Target, a translation elongation factor-like protein from the Terrabacteria group: MEVEIGKVTHYYNHINVAVLKLNENLKLGDRIHILGHTTDFTQRVASLEVEHHTVVWVKPGDDVALKVIEPVREHDIVYRVVEETPEPHLA

Starting nanobody, numbered sequentially along the chain: EVQLVESGGGLVQPGRSLTLSCAASGFTLSSLIMGWYRQAPGKQRELVAAIHGDRTGYADSVKGRFTISRDNAKNSIYLQMNSLRPEDTALYYCAAIDRELNEFYWGQGTQVTVSS

Folding the sequences together gives this model.
């Protein structure tokens, strides 16, 4: 189950950072699906910055920066994936 | 290699307090975002509190009642939970967040049950 939460407004390709405009809440640990014409992947959110400060959650209306695991493009749509069971991860 | 071990959970009455602890090994906590998450039966895992450097943040549902702290010398974080309510009942997880690798490391969880 996915909920649309915003869109990509900018991408810094040399540091793999996307700027998002959000219309829903987002927090560290959420899974997001980024989808566009050339973009289709899912990742966990492990970084969030607002106004150059690390934050752990954001509310609608903030421009937020986060690191992405694959390239994205402006206007790509961001969805939050609703998960039923947490996973332990050791990478 | 990262290991996180939670402790301090238990059965308590409403209005009482508990302190959760999380000891880390295989890395130094001071450079990572550390957090406490919880998951109640049938609910999504939620972020309760997090700490990064000197900055802390809390879920609205726990502000004023819960306090996260870090002791770098013991490579540990803590969650002081005051004025506990039945809706705080959950499995509580410690997490370490590596922003550069986009990785989460989780402990096994410690159960907190708030009931009369």
């Amino acid at each position: 189950m996915e909920v649309e939460i915003g869109k990509v407004t900018h991408y810094y390709n040399h540091i793999n950072v996307a700027v998002l405009k959000l219309n829903e809440n987002l927090k560290l640990g959420d899974r997001i699906h980024i989808l566009g014409h050339t973009t289709d992947f899912t990742q966990r959110v492990a970084s969030l910055e607002v106004e150059h400060h690390t934050v752990v959650w954001v509310k609608p209306g903030d421009d937020v920066a986060l690191k992405v695991i694959e390239p994205v493009r402006e206007h790509d749509i961001v969805y939050r994936v609703v998960e039923e069971t947490p996973e332990p991860h050791l990478a | 290699e990262v290991q996180l071990v939670e402790s301090g959970g238990g059965l308590v009455q409403p209005g009482r307090s508990l302190t959760l602890s999380c000891a880390a090994s295989g890395f130094t906590l001071s450079s990572l975002i550390m957090g406490w998450y919880r998951q109640a039966p049938g609910k999504q895992r939620e972020l309760v509190a997090a700490i990064h450097g000197d900055r802390t943040g809390y879920a609205d549902s726990v502000k004023g009642r819960f306090t996260i702290s870090r002791d770098n010398a013991k490579n540990s974080i803590y969650l002081q939970m005051n004025s506990l309510r039945p809706e705080d009942t959950a499995l509580y997880y410690c997490a370490a967040i590596d922003r550069e690798l986009n990785e989460f490391y989780w402990g096994q969880g410690t159960q907190v049950t708030v009931s009369s």

All structures and binding outcomes were predicted by computation rather than measured.

## Tyrosine 58 to arginine

The variant changing tyrosine 58 to arginine, in CDR2, was predicted to preserve affinity. Both side chains only grazed target Trp57, which suggested that neither the ring nor the charge contributed much at this peripheral site. The starting design remained the parent sequence, the best so far and the basis for further mutation.

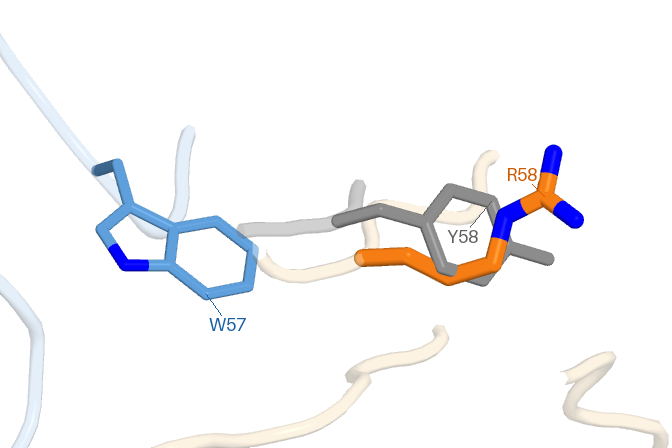
Tyrosine 58 to arginine beside target Trp57, with the old side chain gray, the new one orange and the target blue. These views use one predicted model apiece and draw its polar contacts as dashes; the text follows the consensus of the predictions, so the two can differ.

## Alanine 59 to tyrosine, phenylalanine 104 to arginine

After mutation of alanine 59 to tyrosine (CDR2) and phenylalanine 104 to arginine (CDR3), predicted affinity was far lower. Ala59 had brushed target Trp57, while Phe104 had covered target Leu28, Gly29, Val45 and Ala46. The variant could not be placed reliably and was dropped. Burying a charge against that nonpolar patch was plausibly costly, but the two effects could not be separated.

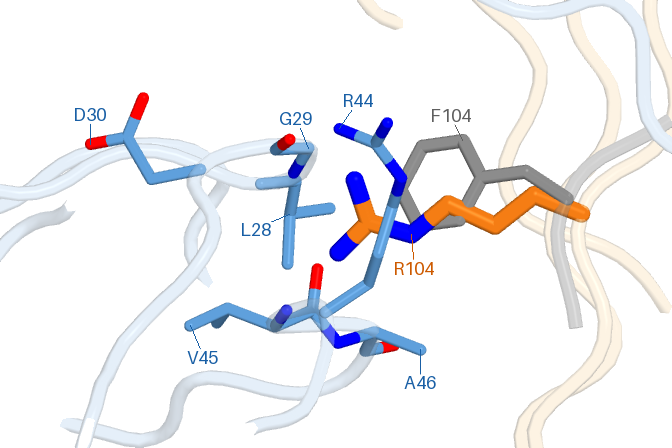
Phenylalanine 104 to arginine, overlaid on the parent pose, with target Leu28, Gly29, Val45 and Ala46.

## Phenylalanine 104 to valine

Taken alone, phenylalanine 104 to valine gave a variant expected to bind far more tightly than the parent sequence. Valine kept the packing against target Gly29 and Ala46 but gave up Leu28 and Val45. In the binder's framework, Gln39 gained a hydrogen bond to the target Glu83 backbone, and the Arg45 backbone gained one to target Lys27, although Arg45 also approached the like-charged target Arg44. The smaller side chain may have let the binder seat better. This variant became the parent sequence.

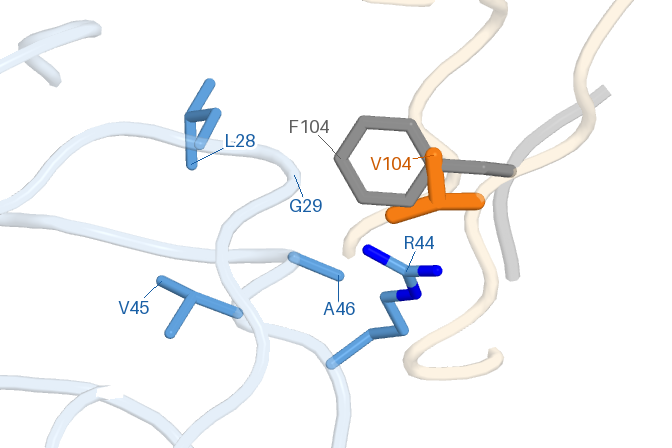
Phenylalanine 104 to valine, with target Leu28, Gly29, Val45 and Ala46.

## Valine 104 to alanine

With valine 104 changed to alanine, the nanobody was predicted to bind far more loosely. Valine had rested against target Gly29 and Ala46, whereas alanine yielded no dependable complex. A lone methyl group was probably too small to fill the space, and Val104 was retained.

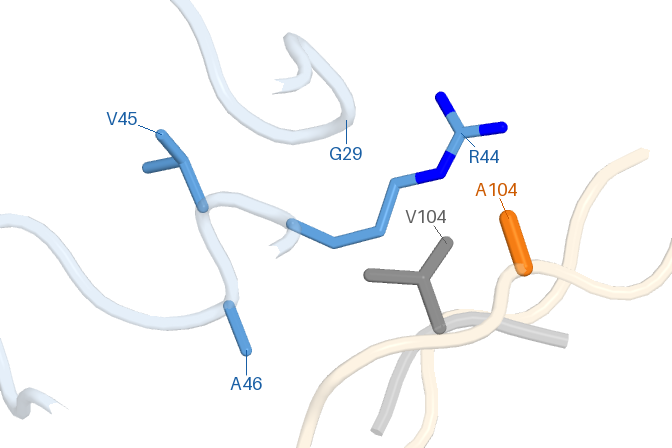
Valine 104 to alanine, with target Gly29, Arg44, Val45 and Ala46.

## Asparagine 102 to valine

Mutating asparagine 102 to valine, in CDR3, made modelled binding stronger. Asparagine had packed against target Ile69; valine also reached Ala46 and Lys67, and the backbone of binder Glu100 gained a hydrogen bond to that lysine. A compact nonpolar group appeared to suit this surface, which the lysine's hydrocarbon stem could extend. The mutation was carried forward.

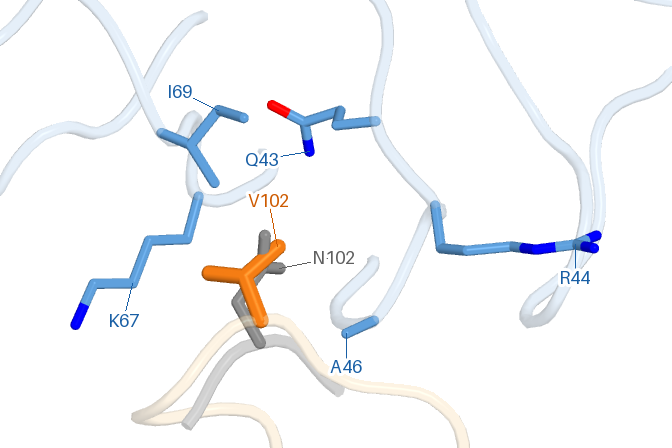
Asparagine 102 to valine, with target Ala46, Lys67 and Ile69.

## Alanine 50 to lysine

Changing alanine 50 to lysine, in CDR2, was predicted to render the nanobody a far less potent binder. Alanine had sat against target Val56, and no credible binding arrangement emerged with lysine. The long, charged side chain probably fitted poorly at this hydrophobic contact, so Ala50 stayed.

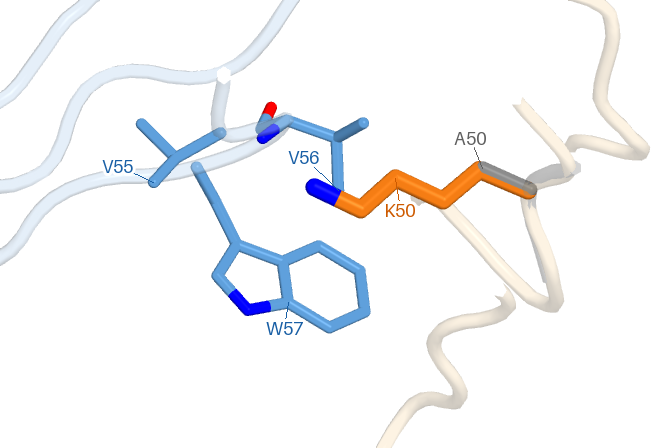
Alanine 50 to lysine, overlaid on the parent pose, with target Val55, Val56 and Trp57.

## Valine 102 to proline, valine 104 to phenylalanine

The variant combining valine 102 to proline with valine 104 to phenylalanine was predicted to lower affinity sharply. Proline kept target Lys67 and Ile69 but lost Ala46, while phenylalanine met target Gly29 and Arg44, as Val104 did in the parent sequence. Binder Glu100 lost its backbone hydrogen bond to Lys67, and binder Trp106 left Gly29, although binder Gln44, His52 and Arg55 gained contacts. Proline's rigidity, phenylalanine's bulk or both may have displaced CDR3. Neither was kept.

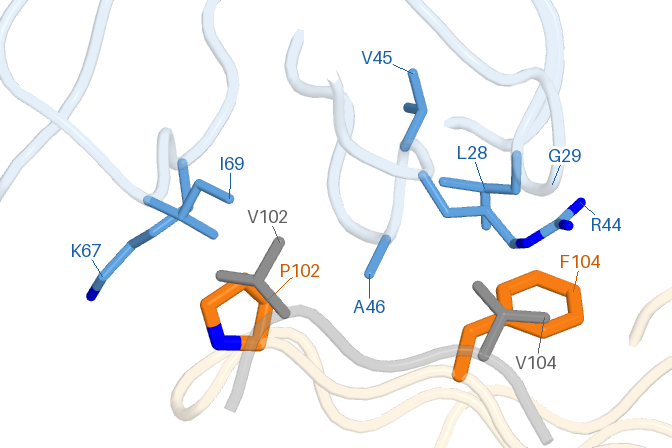
Valine 102 to proline and valine 104 to phenylalanine, with target Gly29, Arg44, Ala46, Lys67 and Ile69.

## Isoleucine 33 to asparagine, valine 104 to aspartate

After mutation of isoleucine 33 to asparagine (CDR1) and valine 104 to aspartate, computed affinity was much lower. Ile33 had contacted target Leu28, and Val104 target Gly29 and Arg44; the variant had no well-defined bound position. Each mutation put a polar group where a hydrocarbon had packed, so either could have been responsible. Both were discarded.

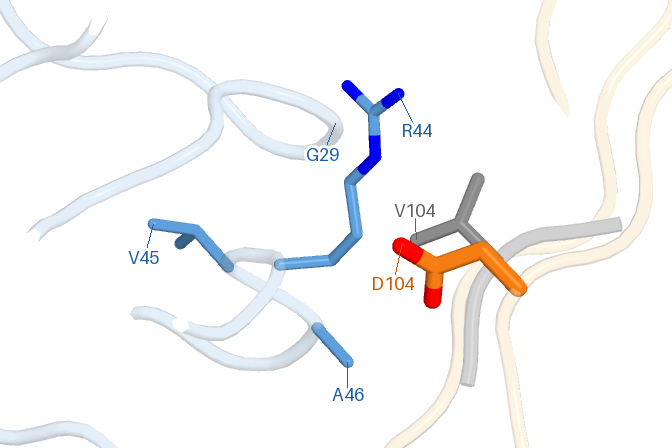
Valine 104 to aspartate, overlaid on the parent pose, with target Gly29, Arg44, Val45 and Ala46.

## Isoleucine 97 to leucine

On its own, isoleucine 97 to leucine, in CDR3, gave a variant expected to bind far less tightly than the parent sequence. Both isomers contacted target Leu28 and Ala46. However, the backbone hydrogen bonds from binder Arg45 and Glu100 to target Lys27 and Lys67 disappeared, as did binder Val102's contact with Ala46, while contacts with target Thr54 and Glu83 appeared. Moving the side-chain branch outward may have shifted the binder. Ile97 was retained.

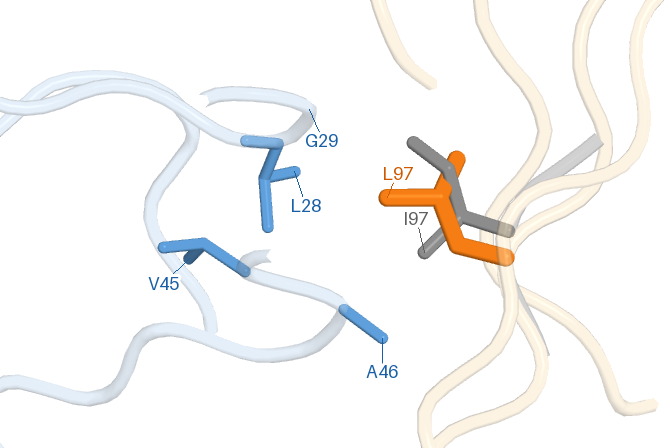
Isoleucine 97 to leucine, with target Leu28, Gly29, Val45 and Ala46.

## Alanine 59 to valine

With alanine 59 changed to valine, the nanobody was predicted to bind much more loosely. Alanine had skimmed target Trp57, whereas valine made no consistent target contact. Binder Leu47 lost its packing against Trp57, although binder Gln44 gained a hydrogen bond to the target Glu83 backbone. The extra bulk may have acted indirectly by disturbing framework packing. The mutation was rejected.

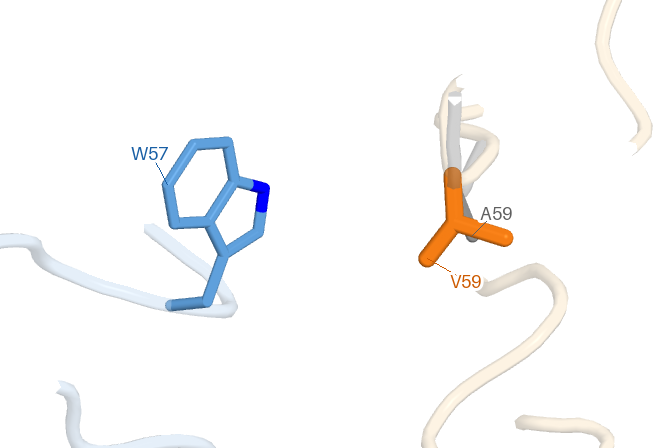
Alanine 59 to valine, with target Trp57.

## Histidine 52 to leucine, glycine 57 to glutamate

Mutating histidine 52 to leucine and glycine 57 to glutamate, both in CDR2, made predicted binding stronger. The old residues had only lightly touched target Thr54 and Trp57, respectively; both new ones packed against target Val56. Binder Arg55 gained a hydrogen bond to the Thr54 backbone, while binder Val102 lost target Ala46. Fuller burial of Val56 was a likely explanation, though neither mutation could be credited alone. Both entered the parent sequence.

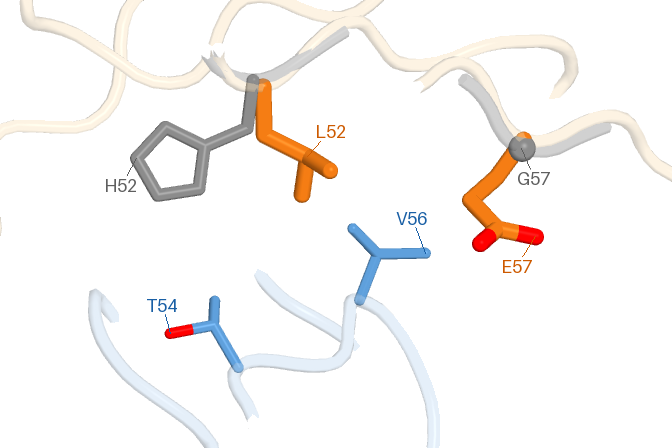
Histidine 52 to leucine and glycine 57 to glutamate, with target Thr54 and Val56.

## Valine 102 to phenylalanine

Changing valine 102 to phenylalanine was predicted to leave the nanobody much less potent at binding. The ring kept target Lys67 and Ile69 and added Val68, and binder Ala59 gained packing against target Trp57. However, binder Glu100 lost both its backbone hydrogen bond and its salt bridge to Lys67, which apparently outweighed the added packing. Val102 was kept.

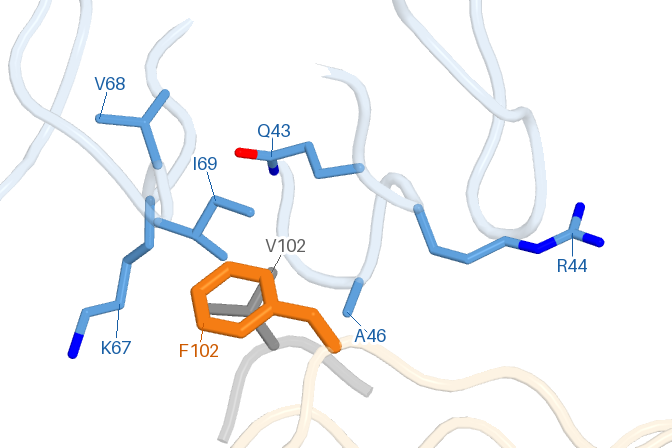
Valine 102 to phenylalanine, with target Lys67, Val68 and Ile69.

## Glutamate 103 to arginine

The variant changing glutamate 103 to arginine, in CDR3, was computed to preserve affinity. Either residue made only glancing contact with target Ala46, which probably explained why a charge reversal was tolerated. The parent sequence was unchanged.

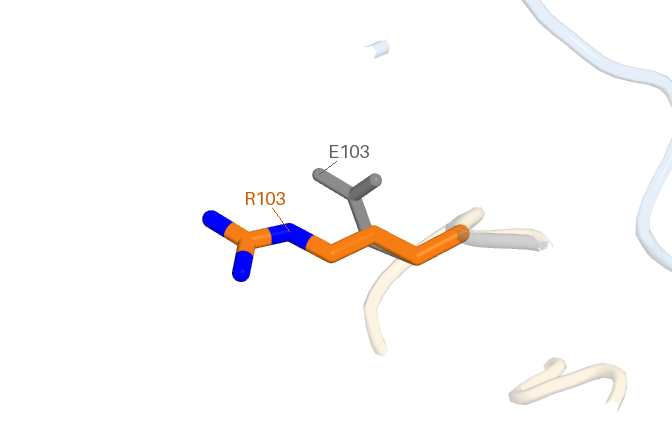
Glutamate 103 to arginine, with no target residue near enough to be drawn.

## Alanine 50 to aspartate

After mutation of alanine 50 to aspartate, predicted affinity was far lower. Alanine had packed against target Val56, but aspartate, like lysine, produced no reliable complex. The result with both charges suggested a site too tight or too nonpolar for either. Ala50 again stayed.

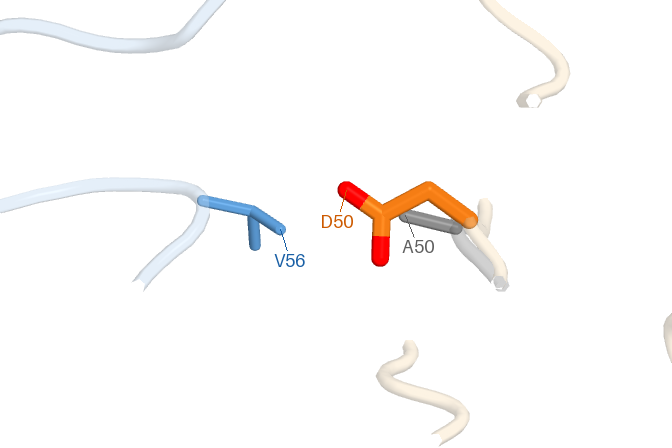
Alanine 50 to aspartate, overlaid on the parent pose, with target Val56.

## Isoleucine 97 to valine

By itself, isoleucine 97 to valine gave a variant expected to bind about as tightly as the parent sequence. Valine maintained the contacts with target Leu28 and Ala46. Like isoleucine and unlike leucine, it branches at the beta carbon, so shape seemed to matter more than size here. The parent sequence kept Ile97.

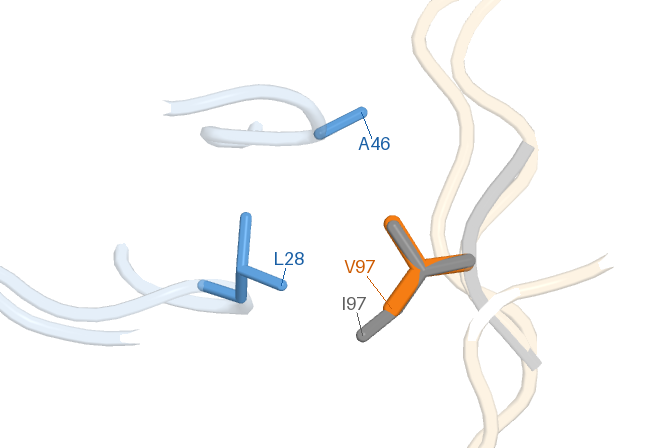
Isoleucine 97 to valine, with target Leu28 and Ala46.

## Valine 102 to tyrosine

With valine 102 changed to tyrosine, the nanobody was predicted to bind more loosely. Tyrosine added target Val68 to the Lys67 and Ile69 contacts, but binder Glu100 again lost both links to Lys67, suggesting that aromatic bulk disrupted this pairing. The contacts did not explain why the penalty was smaller than with phenylalanine. The mutation was not adopted.

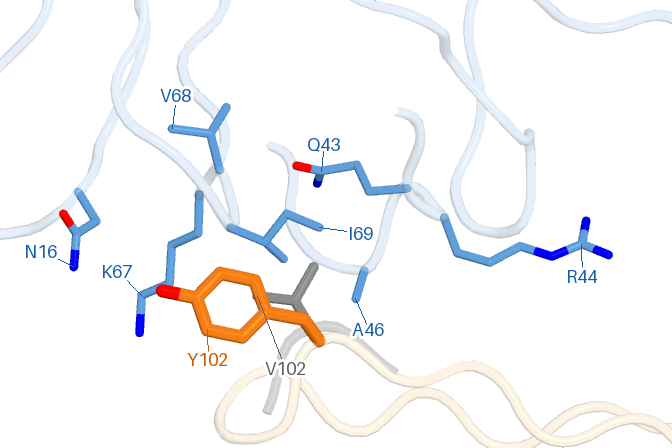
Valine 102 to tyrosine, with target Lys67, Val68 and Ile69.

## Final design and target preferences

The best design overall: EVQLVESGGGLVQPGRSLTLSCAASGFTLSSLIMGWYRQAPGKQRELVAAILGDRTEYADSVKGRFTISRDNAKNSIYLQMNSLRPEDTALYYCAAIDRELVEVYWGQGTQVTVSS

It combined histidine 52 to leucine, glycine 57 to glutamate, asparagine 102 to valine and phenylalanine 104 to valine. Its predicted binding was far stronger than that of the starting design, and its interface was modelled with confidence.

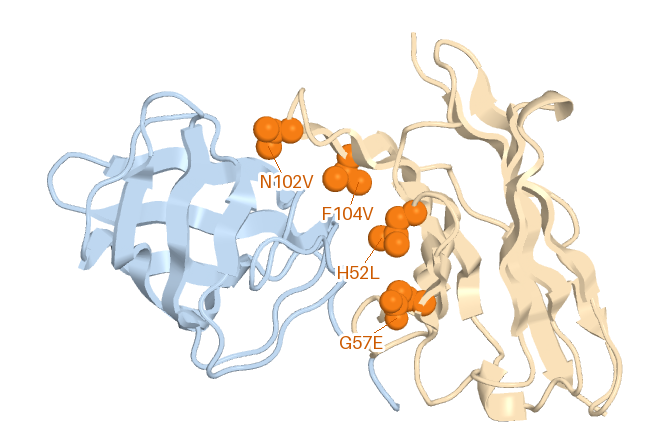
The final complex, with the target pale blue, the binder pale orange and the side chains that differ from the start as orange spheres.

The predictions favored compact, beta-branched hydrophobic residues in CDR3: isoleucine or valine at 97 against target Leu28 and Ala46, valine at 102 against target Lys67 and Ile69, and valine at 104 against target Gly29 and Arg44. They also favored keeping binder Glu100 paired with Lys67. Around target Val56, they preferred a small alanine at 50 together with the Leu52 and Glu57 pair. Binder Ile33, Tyr37, Arg45, Leu47 and Trp106 supplied further contacts, mainly along target Lys27 to Gly29, while binder positions 58 and 103 tolerated arginine.

The predictions disfavored charge at binder position 50, valine at 59, leucine at 97, aromatic rings at 102, and both alanine and phenylalanine at 104. Charge at 104, proline at 102, asparagine at 33 and tyrosine at 59 fared poorly only in paired mutations, so the case for avoiding each was less certain.